A lone tryptophan marks the binding site on the hydrogenase assembly chaperone HypC/HupF from Gammaproteobacteria, in a helical stretch beside strands and an N-terminal loop.

The target sequence was: MCLAIPMQVIAVDDSGLSVRCEARGIEREAGLLMSQGEEIAVGDYVMISLGQVMQKVTAKEAAIAWAHYDEIFAAIDNKHA

The starting design, a helical minibinder of 89 residues, was: SNSSSKKEKIRKFEKFIEKAFEELEKLAKQGKIEEFKDYIEENGDEFPEEAEILVKMIEEILKEGSDEESMEKIRLLMEDFLILMKAAA

Modelled complex:
């Protein structure tokens, strides 16, 4: 069980082995070892877990994932507010 | 919104994570990575829901082993959680 973070690719490393990604002003580098067979390009939305791109997703799927995280953390904050 | 209160919680949580990274490294040098979940439980009083989530995920990683790979996964997990906490609206 791992967290999967929806992010957008903003750069592909010259080696093609990693990408730099961004969500909500936060950047993270991720490897492409788990994404064999998929071409990852700038502008793609991806799910990242434990430093690796797991799969491409649509912008809508990324937005839905963030909505779920927003609900989870809002519930945590309200429980102990 | 309560953005200043959330910013303070995030600062405290970042500090908690920084200390947790130091403890994880110390435990790894002692061959005691499996005890790291106890550290999170004992030191996460200000973040009870977050600590519970982290402990469950750390336990899943530790079922696979308590070696260097497991330590790196735990470090990356905590970084992922911090990203989500900082980015969630």
């Amino acid at each position: 069980m791992c967290l999967a973070i929806p992010m957008q690719v903003i750069a592909v490393d010259d080696s093609g082995l990693s990408v730099r990604c961004e969500a909500r002003g936060i950047e993270r580098e991720a490897g492409l070892l788990m994404s064999q067979g998929e071409e990852i390009a700038v502008g793609d939305y991806v799910m990242i877990s434990l430093g690796q791109v797991m799969q491409k997703v649509t912008a809508k799927e990324a937005a839905i994932a963030w909505a779920h995280y927003d609900e989870i953390f809002a519930a945590i904050d309200n429980k102990h507010a | 919104s309560n953005s200043s209160s959330k910013k303070e919680k995030i600062r405290k949580f970042e500090k908690f994570i920084e200390k947790a990274f130091e403890e994880l490294e110390k435990l790894a040098k002692q061959g005691k990575i499996e005890e790291f979940k106890d550290y999170i439980e004992e030191n996460g009083d200000e973040f009870p829901e977050e600590a519970e989530i982290l402990v469950k995920m750390i336990e899943e990683i530790l079922k696979e082993g308590s070696d260097e790979e497991s330590m790196e996964k735990i470090r990356l997990l905590m970084e992922d959680f911090l990203i989500l906490m900082k980015a969630a609206a």

The binder's fourth helix lay across the target's L3, I5, L50, W66 and F73, while its first and third helices reached the target's C-terminal end. All structures and effects described here came from a predictive model rather than from measurement, and real binding may differ.

Introduced into the binder's fourth helix, D80->W gave a greatly compromised predicted affinity. The aspartate had packed against the target's L3 and I5, formed a salt bridge with R28 and hydrogen-bonded to the L50 backbone. With the bulky, uncharged tryptophan, no reliable pose emerged, and the starting sequence remained the working design.

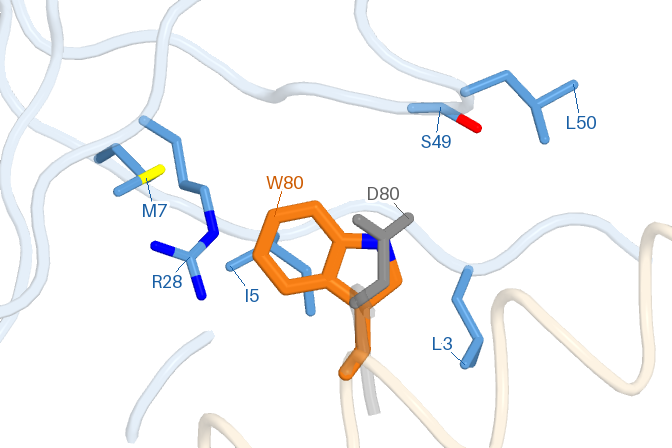
D80->W near the target's L3, I5, R28 and L50, with the old side chain in gray, the new in orange and target residues in blue. Throughout, dashed lines are the polar contacts of just the one model drawn; some don't hold up in repeat predictions, and the text doesn't count them.

Set against the working design, the variant combining D80->S and F81->N was predicted to bind far more weakly. It gave up both the carboxylate and the neighbouring ring, which had rested on the target's L3 and F73. The complex could not be modelled with confidence, and the two effects could not be separated.

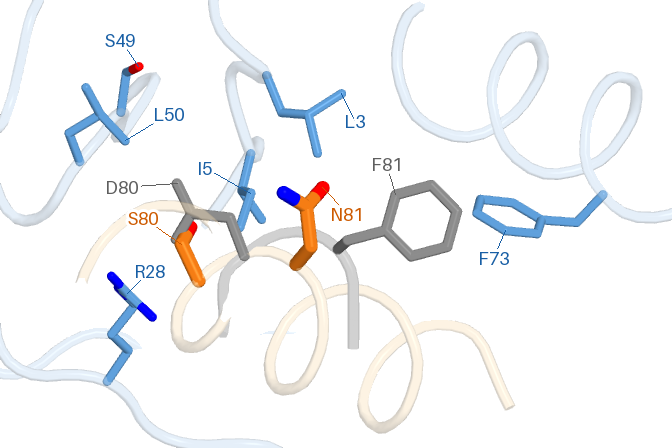
D80->S and F81->N laid onto the earlier design's pose, with the target's L3, R28, L50 and F73.

With D80->Q, predicted binding weakened sharply. Glutamine hydrogen-bonded to the backbones of the target's L3 and L50 and packed on I5, S49 and L50, but the R28 salt bridge disappeared, as did the contact between the binder's L77 and the target's L3. Hydrogen bonding apparently could not replace aspartate's charge or shorter reach.

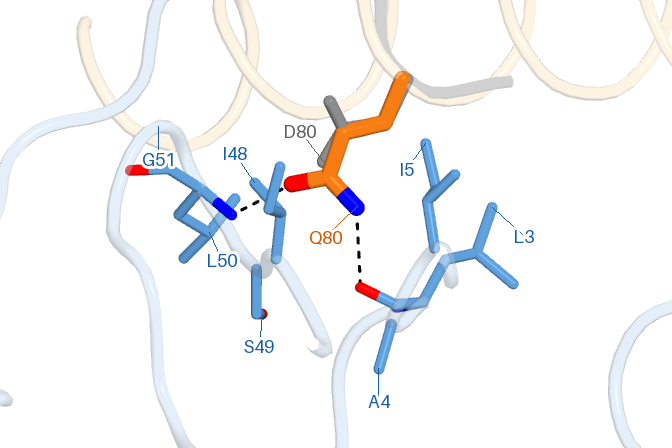
D80->Q among the target's L3, I5, S49 and L50.

The binder bearing I53->L was expected to engage the target about as tightly as the working design. Both isomers only grazed the target's I76 from the third helix, so their shape probably mattered little. The swap was not kept.

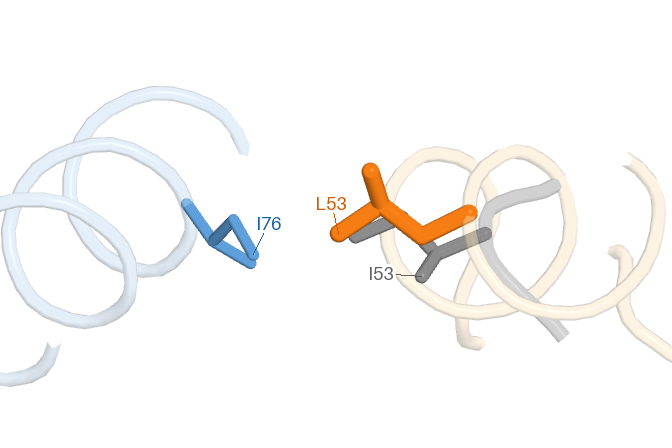
I53->L beside the target's I76.

The swap D80->Y gave a severely reduced predicted affinity. No dependable pose replaced the aspartate's links to the target's R28 and L50. As every replacement here had fared badly, whether aromatic or polar, the site seemed to suit a compact, negatively charged side chain.

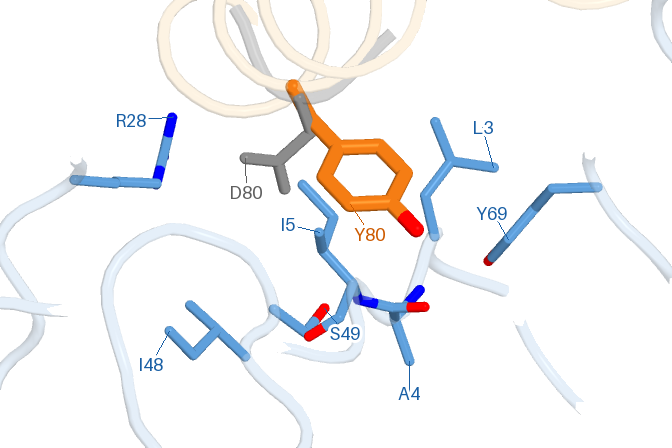
D80->Y laid onto the earlier design's pose, with the target's L3, I5, R28 and Y69.

Compared with the working design, the K9->A variant bound much more weakly in the model. Lysine had reached from the first helix to form a salt bridge with the target's D77, whereas alanine made no lasting contact. That ion pair plausibly secured this edge of the interface.

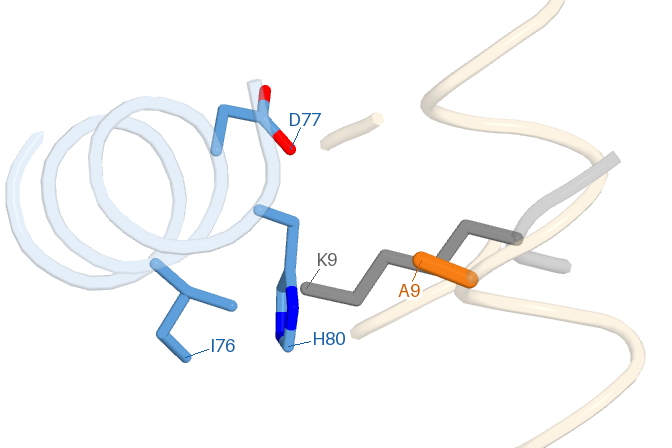
K9->A near the target's I76, D77 and H80.

With L84->I, predicted binding improved, and this variant became the working design. Leucine had sat in the fourth helix against the target's L3, I5, W66, Y69 and F73, and isoleucine kept all but W66. The contacts alone did not explain the gain, although the β-branched shape may have fitted this hydrophobic patch better.

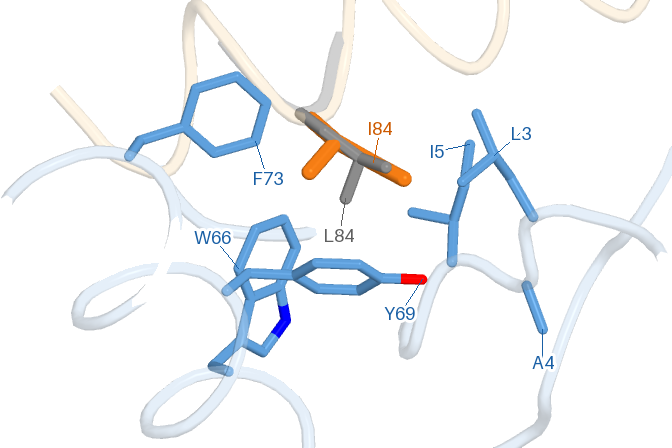
L84->I amid the target's L3, I5, W66, Y69 and F73.

The binder carrying A87->M was predicted to hold the target far less tightly than the working design. At the end of the fourth helix, alanine had packed on the target's R24 and W66 and hydrogen-bonded to R24 through its backbone. Methionine preserved these contacts and added I26, so the cost may have come from crowding a space suited to a methyl group.

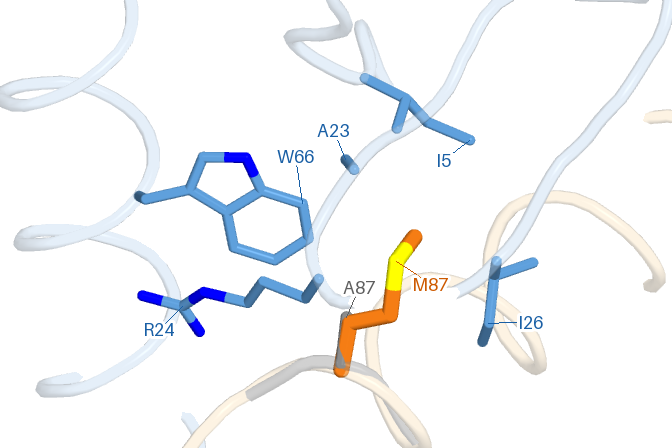
A87->M beside the target's R24, I26 and W66.

Introduced together, P48->R and D80->W left the computed affinity heavily compromised. Proline had rested on the target's H80 from the third helix, and aspartate had bound R28 and L50, but the variant had no trustworthy pose. Since D80->W had been damaging alone, little could be learned about the arginine.

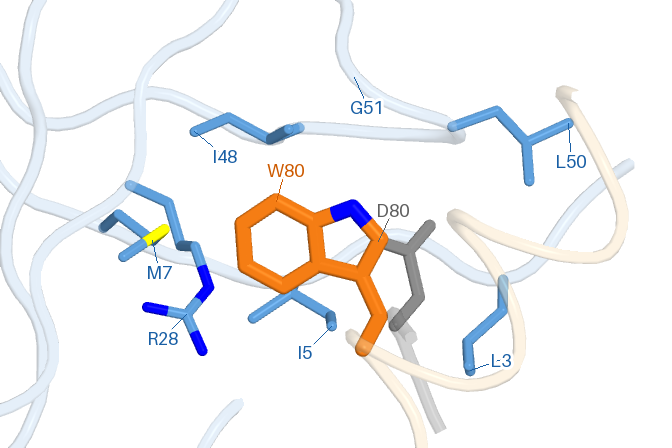
D80->W near the target's L3, I5, R28 and L50.

The L77->E variant and the working design were predicted to bind about equally. Leucine, in the fourth helix, had packed on the target's L3; glutamate instead hydrogen-bonded to that residue's backbone and touched C2 and L50. The binder's D80 meanwhile lost its hydrogen bond to L50, perhaps offsetting the new one. The swap was not retained.

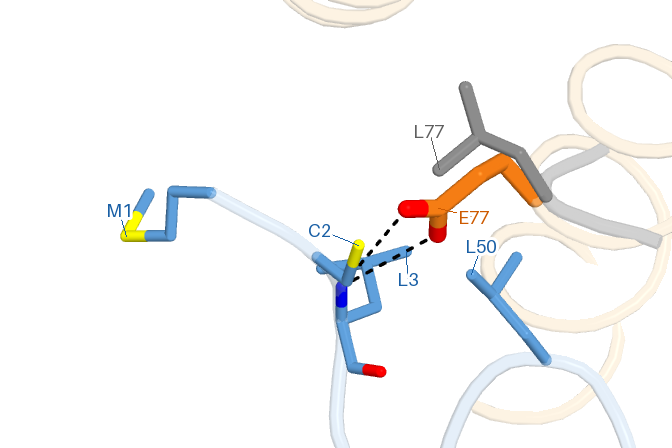
L77->E alongside the target's M1, C2, L3 and L50.

With I83->V and I84->F, modelled binding fell steeply. The binder's I83 had covered the target's I5, I26 and R28, and I84 had met L3, I5, Y69 and F73. Shrinking one while enlarging the other may have spoiled their joint fit, but no credible pose was available to show this.

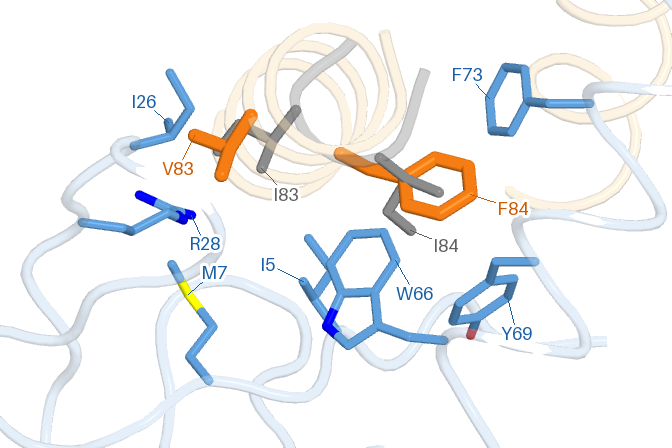
I83->V and I84->F with the target's I5, I26, R28, Y69 and F73.

The binder bearing P48->T and I83->W was expected to engage the target much less tightly than the working design. Threonine lost proline's contact with the target's H80, while tryptophan kept I5, I26 and R28 and spread onto M7, A23 and W66. The binder's E50 also left the like-charged target D77 and packed on I76. Despite these apparent gains, the lost proline, the bulky indole or both seemed costly.

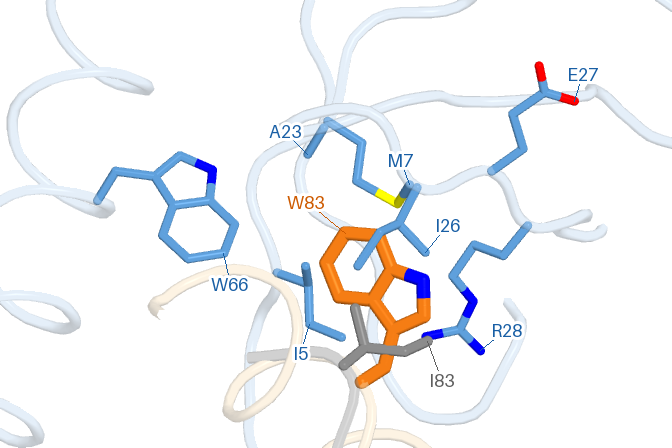
I83->W among the target's I5, M7, I26, R28 and W66.

Placed in the fourth helix, K73->L and F81->H lowered the predicted affinity. Leucine packed on the target's L50 as lysine had, but histidine kept only L3, losing the target's F73. The binder's L77 also left L3, and its E50 moved away from D77. Poorer packing by the smaller, more polar ring was a plausible cause, though untested alone.

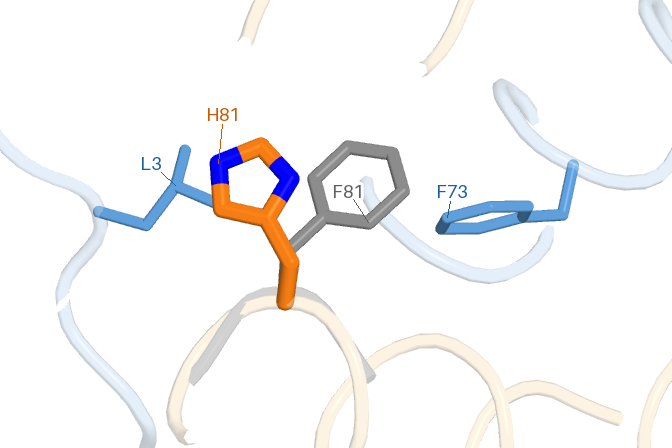
F81->H beside the target's L3 and F73.

Relative to the working design, the variant with S5->R and L77->T was predicted to bind more tightly, and both swaps were carried forward. Position 5, in the binder's first helix, made no stable target contact before or after. Threonine only brushed the target's L3 and L50, where leucine had packed on L3. These contacts did not account for the gain, and neither swap could be credited individually.

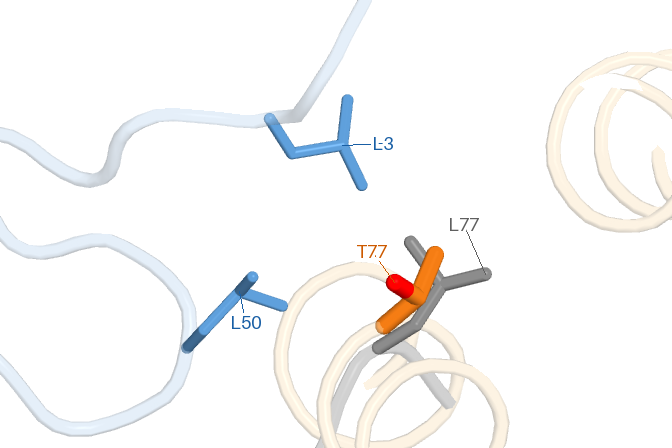
L77->T near the target's L3 and L50.

With S3->L, predicted binding held roughly steady. Neither residue engaged the target consistently from the start of the first helix, so the added hydrophobic surface presumably had no partner. The serine stayed.

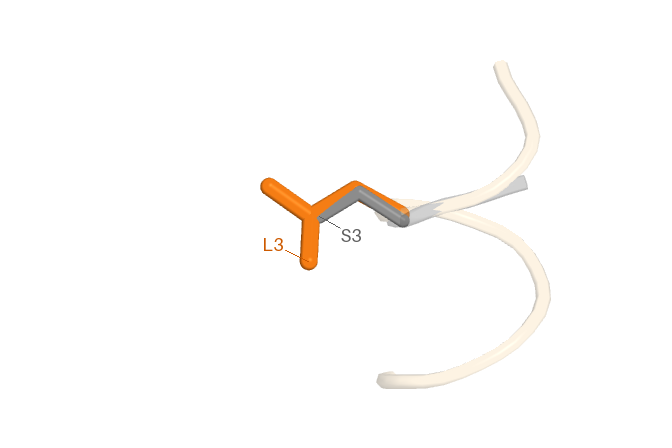
S3->L in the binder, with no target residue close enough to be drawn.

The binder carrying E50->I and E60->F, both in the third helix, gripped the target far more weakly than the working design in the model. Isoleucine removed a like-charge pairing with the target's D77 but scarcely reached F73. Phenylalanine only skimmed the target's M1, which glutamate had packed against and held by a backbone hydrogen bond. Elsewhere, the binder's E49 traded packing on K79 for packing and a hydrogen bond with H80, M57 gained C2, and F81 lost F73. The losses at M1 and F73 may have outweighed the electrostatic relief.

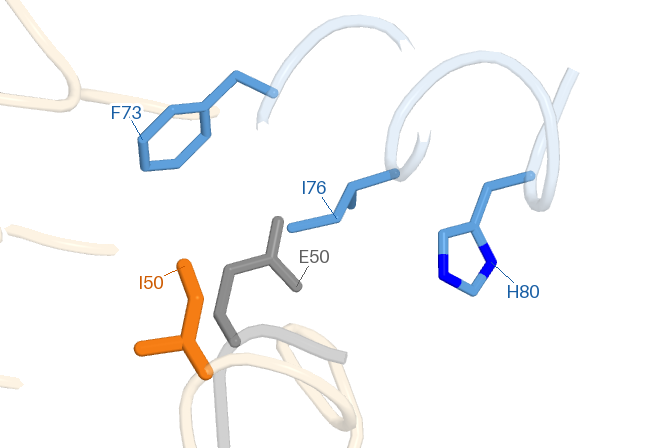
E50->I near the target's F73, I76 and H80.

Introduced into the fourth helix, L76->V gave a reduced predicted affinity and was discarded. Valine packed on the target's L50 as leucine had, and the binder's K73 joined it, but D80 lost its hydrogen bond to the L50 backbone. The shorter side chain, which is also less favourable in helices, may have seated this segment less well.

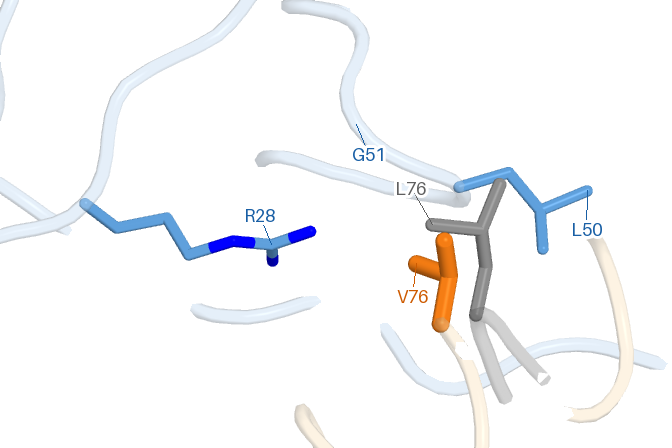
L76->V beside the target's R28, L50 and G51.

The best design overall carried S5->R, L77->T and L84->I, had a confidently modelled interface and was predicted to bind more tightly than the start.

Its sequence was: SNSSRKKEKIRKFEKFIEKAFEELEKLAKQGKIEEFKDYIEENGDEFPEEAEILVKMIEEILKEGSDEESMEKIRLTMEDFLIIMKAAA

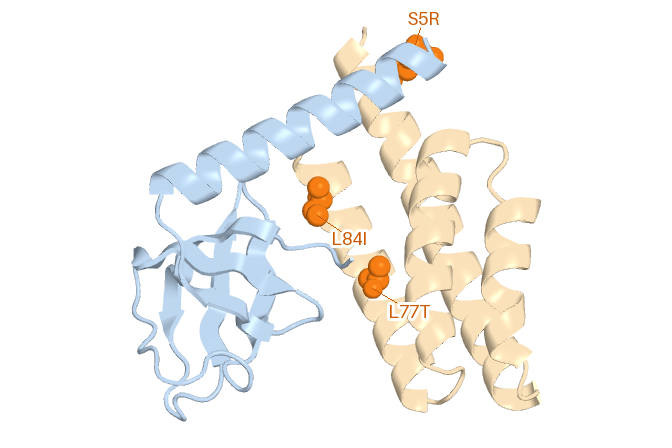
The final complex, with the target in pale blue, the binder in pale orange and side chains differing from the start as orange spheres.

Taken together, the predictions favoured a closely fitted hydrophobic face on the binder's fourth helix. Isoleucine was preferred to leucine at position 84, against the target's L3, I5, Y69 and F73, as were leucine to valine at 76, against L50, and alanine to methionine at 87, against R24 and W66. The binder's F81 and I83 completed this face, although they were only ever changed in combination. Position 77 accommodated polar residues, and positions 3 and 53 tolerated leucine.

Among polar residues, the predictions favoured a lysine at binder position 9, opposite the target's D77, and an aspartate at 80, beside the L50 backbone. The aspartate's salt bridge with R28 was absent from the final model, so that pairing was probably not its whole contribution. Weaker evidence, from paired swaps, supported keeping P48 against the target's H80 and E60 against M1. The predictions argued against replacing the binder's D80, removing the charge at K9, or adding bulk at 83, 84 and 87, where a larger side chain never accompanied tighter modelled binding.